A binder for this archaeal MoaD/ThiS family protein has to handle mixed chemistry: a hydrophobic patch of leucine, phenylalanine and proline, with charged side chains and exposed loop backbone alongside it. Covering the greasy part risks stripping water from polar groups, which then need new partners.

Target sequence: MHIEVLCFGPLAEALGWRNRQVILPDAARIIDLVSQLGIEVWNTAGLAFAINGEMATSDSILTEGMEVALLPPLSGG

Starting nanobody: QVQLVESGGGLVQVGGSLRLSCVVSGSVSNILYWGWYRQAPGKRREMVADILYNGGTDYAGSVKGRFTISRDNAKKTSYLQMNNVKPEDTGVYYCRLLSRGSYWGQGTQVTVSS

In silico complex, binder last:
Amino acid sequence: MHIEVLCFGPLAEALGWRNRQVILPDAARIIDLVSQLGIEVWNTAGLAFAINGEMATSDSILTEGMEVALLPPLSGG
Amino acid sequence: QVQLVESGGGLVQVGGSLRLSCVVSGSVSNILYWGWYRQAPGKRREMVADILYNGGTDYAGSVKGRFTISRDNAKKTSYLQMNNVKPEDTGVYYCRLLSRGSYWGQGTQVTVSS
């Protein structure tokens, strides 16, 4: 399935892109997206998620055409 | 129905200042993100500044220290304060909103003249 992924702030700098279409297996969850992108360290640091503009959790199930925003934590102040 | 309207663009001299505004019309809840992007002729659209729901801001390296993004929740508005503008700041500036969807404005032209 195809998922539109949005990245912001220091996460976007670390990944080198701000938006990208990502292909995931059917019934994948946000945590599976995190693993495929190799950003597990960000998740432990407090990465937040939104699906189609609404807050979500890493356990949320993804479906075709969803937009997932990866919202980095507030750094250092 | 959600619409974003940019304003405040125009002609500005090198070293000058300009403030862009983006106003949301329609019903929005829990705005997660405001972003300002720009597109110069022959270039891809690039992020200039953004602000997240938690107050975190980020800036493109080329504008850091010169531009400031802000928001006014009561007015459903984001601002981009552009100081000490340079010729490379010329382009069409777009605002972006993330709130139960991802929305873009129509763009406002900024032209920096010497």

Nothing here was measured; both the structures and the binding effects were predicted by computation.

## Step 1: L32N

The binder's Leu32, in CDR1, rested against target Gly53 and Met55. L32N left predicted affinity about unchanged and was not kept. Asn32 still touched Met55 and hydrogen-bonded to the Gly53 backbone, while contacts appeared elsewhere with target Ala48 and Glu67. The new polar bonds may only have repaid the cost of desolvation.

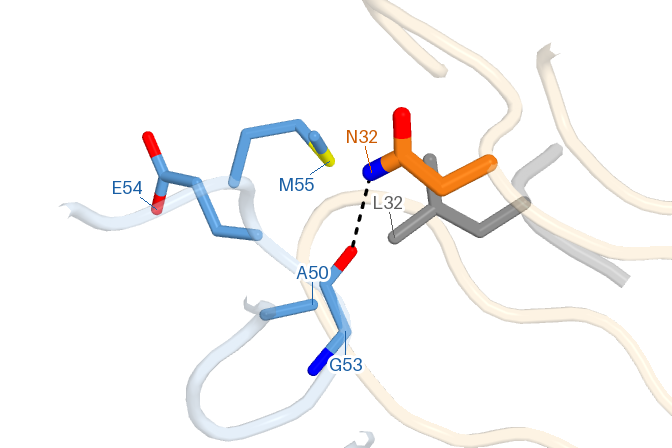
L32N beside target Ala50, Gly53, Glu54 and Met55, with the old side chain gray, the new one orange and target residues blue. Each close-up shows one of several predicted models, with close polar atoms joined by dashes; some don't hold up in repeat predictions, and the text doesn't count them.

## Step 2: Y53F and N54H

In CDR2, the binder's Tyr53 lay against target Leu71, and its Asn54 against target Leu74. When Y53F and N54H were modeled together, the complex was stabilized, and this became the running best.

Phe53 contacted target Ala48 as well as Leu71. His54 sat against target Pro73 and Leu74 and hydrogen-bonded to the backbone of Pro72 and Leu74. A ring that both packs and hydrogen-bonds plausibly suited this proline-rich loop, although this step alone could not separate the two changes.

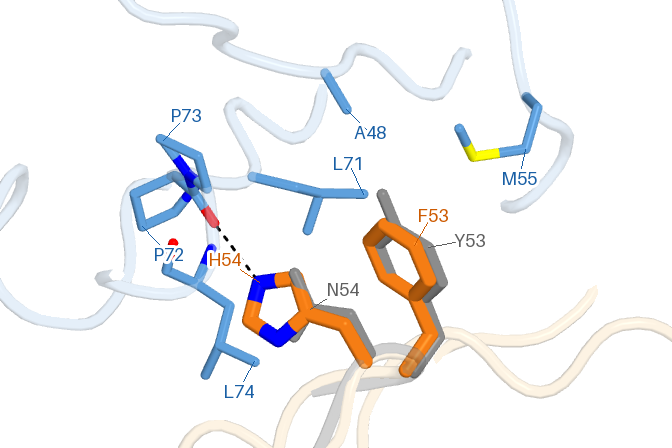
Y53F and N54H with target Ala48, Met55, Leu71, Pro72, Pro73 and Leu74.

## Step 3: G56A

Gly56 in CDR2 only grazed target Leu74. The G56A variant was predicted to bind about equally, so glycine stayed. Alanine made the same marginal contact, its methyl apparently finding little to bury.

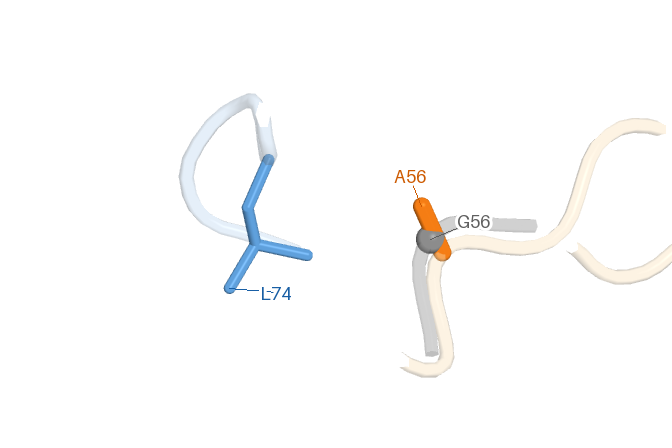
G56A near target Leu74.

## Step 4: R100G

Arg100 in CDR3 leaned on target Glu54, formed a salt bridge with it, and shared a backbone hydrogen bond with target Gly53. With R100G, the target was expected to be held more tightly, and the change was carried forward.

Gly100 retained only the backbone bond, so the contacts did not explain the gain. Exposed salt bridges are often worth little, and glycine may have let the loop adopt its bound shape with less strain.

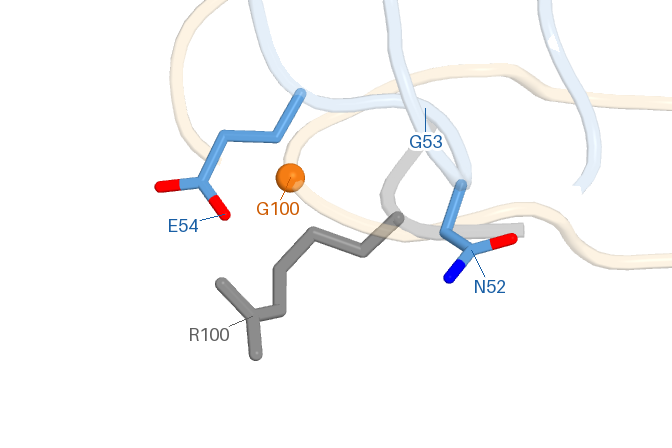
R100G with target Asn52, Gly53 and Glu54.

## Step 5: D50A

Asp50 in CDR2 had begun in a salt bridge with target Arg18, but by now only brushed that residue and target Phe8. After D50A, the binder showed a large predicted loss in affinity relative to the running best. No reliable binding arrangement emerged, leaving no new contacts to inspect. The aspartate might have supported CDR2 or offset the nearby arginine's charge.

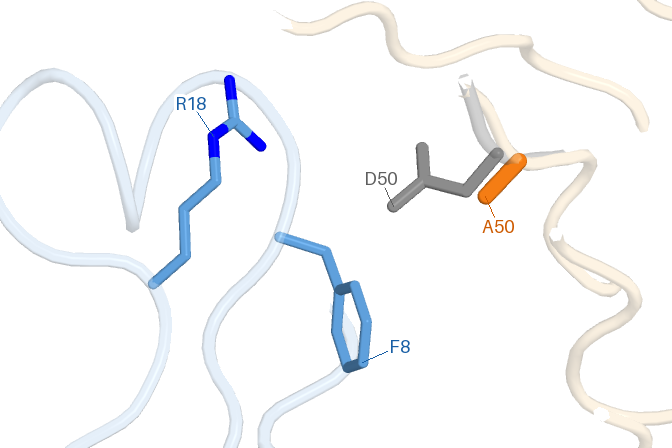
D50A near target Phe8 and Arg18.

## Step 6: S99Y

Ser99 in CDR3 made only glancing contact with target Gly53. S99Y sharply lowered predicted affinity and was dropped. The binder could no longer be placed with confidence, perhaps because a bulky ring did not fit this part of the loop.

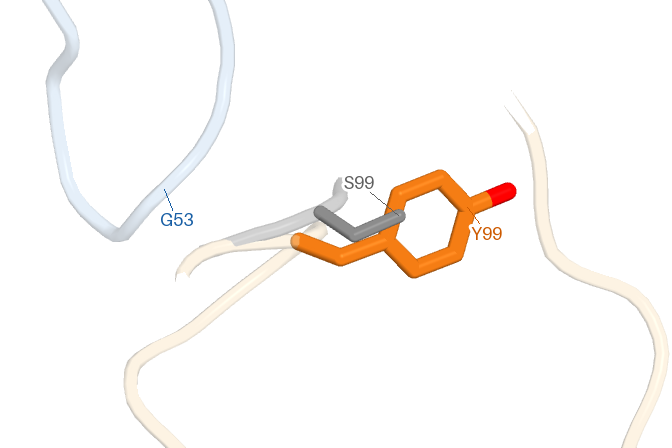
S99Y near target Gly53.

## Step 7: H54F and G101Y

The binder's His54 touched target Pro73 and Leu74 and bonded to the Pro72 backbone, while Gly101 in CDR3 shared a backbone hydrogen bond with target Asn52. When H54F and G101Y were modeled, the complex was strongly destabilized, and neither was kept.

Its geometry was uncertain. Phenylalanine cannot make histidine's side-chain hydrogen bond, and tyrosine could have crowded CDR3; either or both might have been responsible.

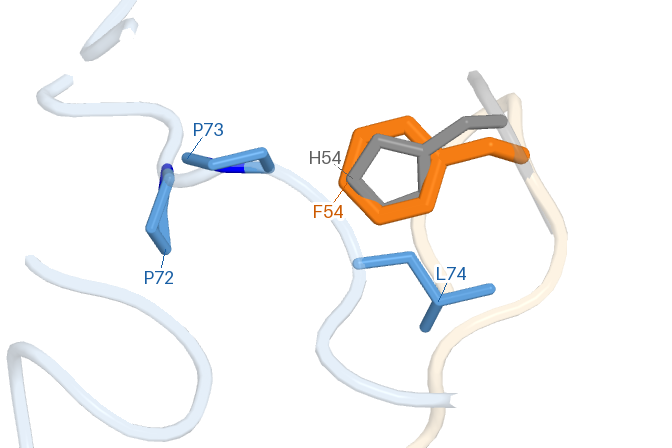
H54F with target Pro72, Pro73 and Leu74.

## Step 8: L98K and S99D

In CDR3, Leu98 rested on target Gly53, which the binder's Ser99 just reached. The variant carrying L98K and S99D was predicted to bind far worse and was discarded. It had no well-defined placement. Introducing charges beside a largely nonpolar surface was probably costly, but the blame could not be divided.

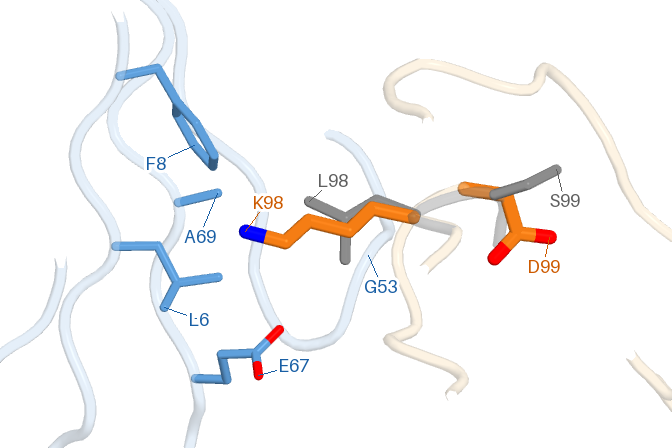
L98K and S99D laid onto the earlier design's pose, with target Leu6, Phe8, Gly53, Glu67 and Ala69.

## Step 9: Y59F and L98D

Tyr59 in CDR2 skimmed target Arg18, and the binder's Leu98 still lay on target Gly53. With Y59F and L98D, the target was expected to be held much more weakly, so both were rejected.

No dependable complex emerged. Both variants with a charge at binder position 98 had now fared badly, suggesting a need for a hydrophobic residue, though each carried another change.

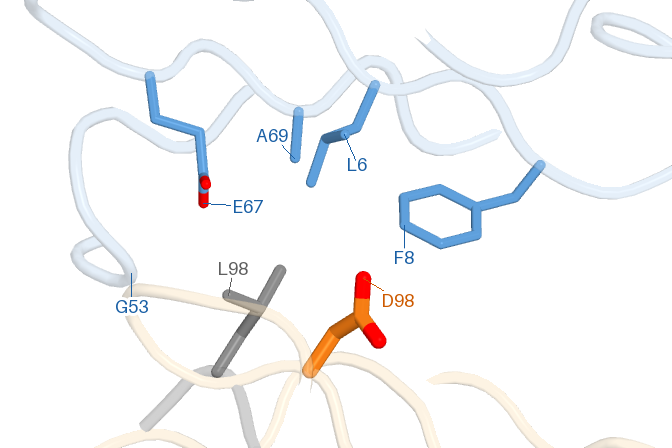
L98D with target Leu6, Phe8, Gly53, Glu67 and Ala69.

## Step 10: R96Q

Arg96 in CDR3 lay along target Leu6 and formed a salt bridge with target Glu67. After R96Q, computed affinity fell below that of the running best, and arginine stayed. Glutamine lost the salt bridge and scarcely reached Leu6. Arginine likely served twice here, packing with its long stem and pairing with its charged tip.

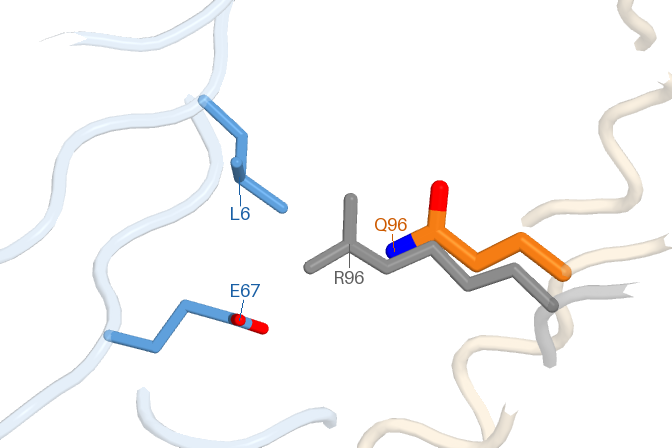
R96Q with target Leu6 and Glu67.

## Step 11: F53I

Phe53 in CDR2 pressed against target Leu71. F53I greatly lowered predicted affinity and was not adopted.

Isoleucine found no consistent contact. The hydrogen bonds from binder His54 to target Pro72 and from binder Gly101 to target Asn52 also disappeared. Hydrophobicity alone seemed insufficient: the ring's reach and flat shape may have helped seat the whole binder.

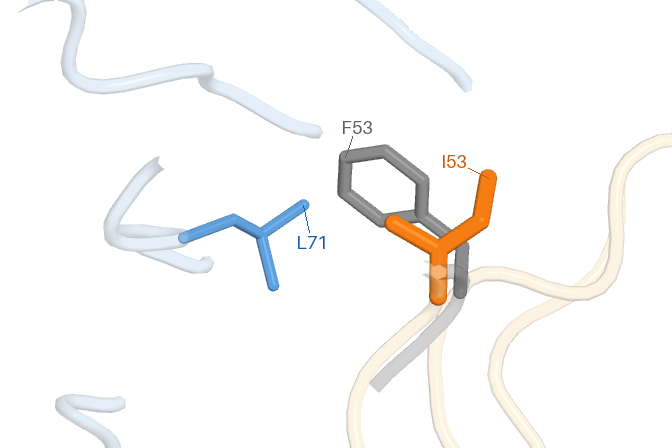
F53I near target Leu71.

## Step 12: G101Q

The binder's Gly101 was hydrogen-bonded, backbone to backbone, with target Asn52. When G101Q was modeled, the complex was severely destabilized, so glycine remained. There was no trustworthy bound structure to examine, but the loop may have needed glycine's small size or unusual backbone angles.

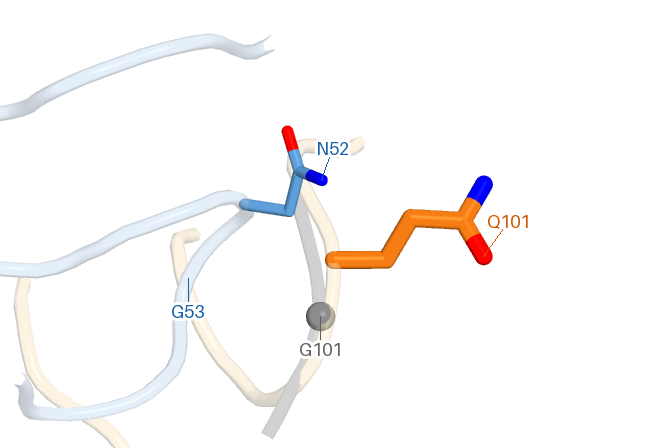
G101Q with target Asn52 and Gly53.

## Step 13: S99A

Ser99 in CDR3 still only grazed target Gly53. The S99A variant was predicted to bind better and became the running best.

Alanine's own contact was just as faint. Elsewhere, binder Leu32 gained contact with target Leu71, and binder Gly101 lost its hydrogen bond to target Asn52. A small nonpolar residue may have let the loops resettle where tyrosine had been too large, though the contacts gave no firm explanation.

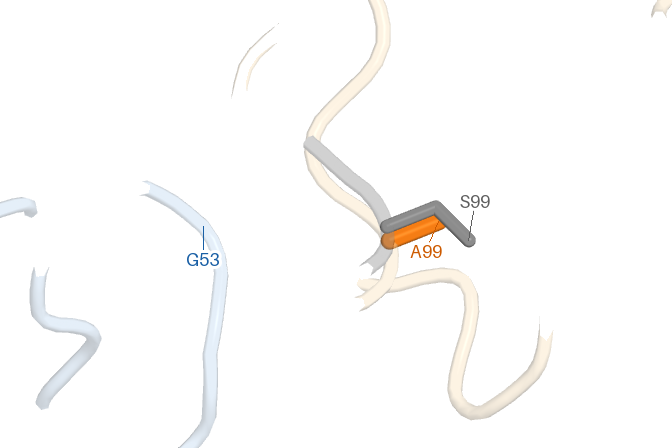
S99A near target Gly53.

## Step 14: T57I

Thr57 in CDR2 had no persistent contact with the target. With T57I, the target was expected to be held about equally tightly, and threonine was retained. Isoleucine did not engage either, which probably explained the indifference.

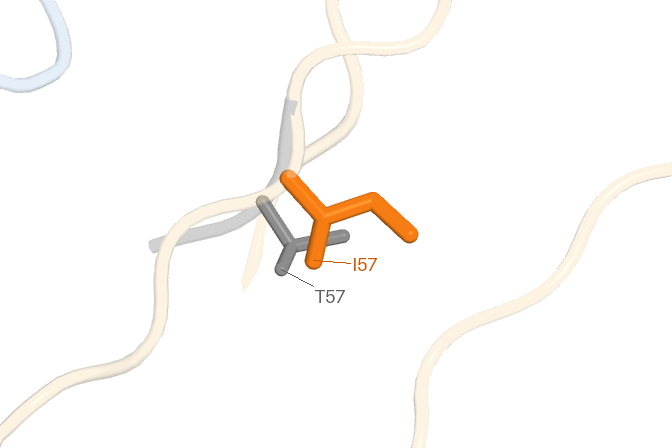
T57I, with no target residue close enough to be drawn.

## Step 15: G101T

The binder's Gly101 now only brushed target Asn52 and Gly53. After G101T, predicted affinity fell far below that of the running best, and the change was dropped.

The binder's position became uncertain. Since the hydrogen bond was already absent, the preference for glycine more likely reflected loop shape or tight space.

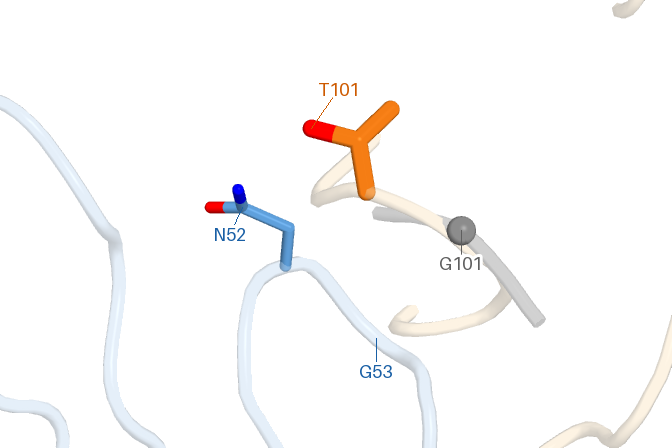
G101T with target Asn52 and Gly53.

## Step 16: F53Y

The binder's Phe53 sat against target Ala48 and Leu71, and F53Y restored the starting residue. It kept predicted affinity about unchanged, so phenylalanine stayed. Tyrosine made the same contacts, suggesting that the ring mattered and the hydroxyl did not. That pointed to N54H as the likelier source of the gain in step 2, although CDR3 had changed since then.

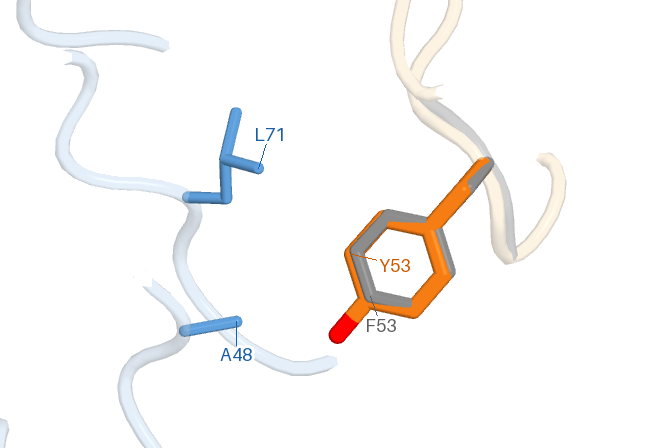
F53Y with target Ala48 and Leu71.

## What this target wanted

The best design carried Y53F, N54H, S99A and R100G. It was predicted to bind far better than the starting nanobody, with a confidently modeled interface.

Final sequence: QVQLVESGGGLVQVGGSLRLSCVVSGSVSNILYWGWYRQAPGKRREMVADILFHGGTDYAGSVKGRFTISRDNAKKTSYLQMNNVKPEDTGVYYCRLLAGGSYWGQGTQVTVSS

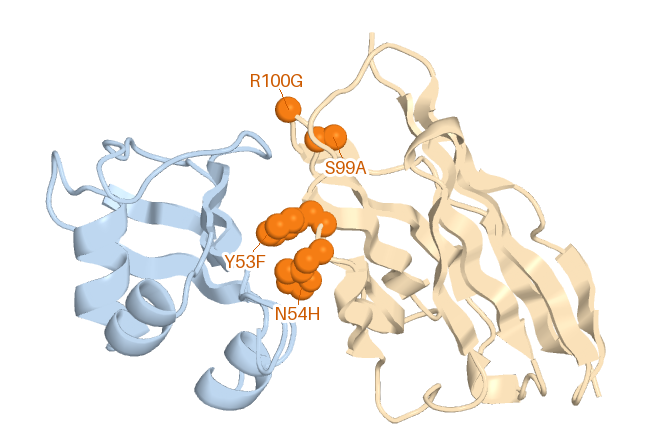
The whole final complex, with the target pale blue, the binder pale orange and side chains that differ from the start as orange spheres.

In CDR2, the predictions favored an aromatic ring at position 53 against target Ala48 and Leu71, and histidine at 54 along the target's Pro72 to Leu74 loop. Binder Tyr33 and Leu52 covered target Phe8, and binder Asp58 paired with target Arg18, though these were never varied.

In CDR3, they favored arginine at 96 for target Leu6 and Glu67, probably a hydrophobic residue at 98, and then a small Ala99, Gly100, Gly101 stretch, with Gly100 bonding to the backbone of target Gly53.

They argued against bulk at binder position 99, replacing Gly101, swapping the ring at 53 for a branched chain and, less certainly, charge at 98. They also favored keeping the binder's Asp50, which, like Gly101, seemed to matter far more than its light contacts suggested.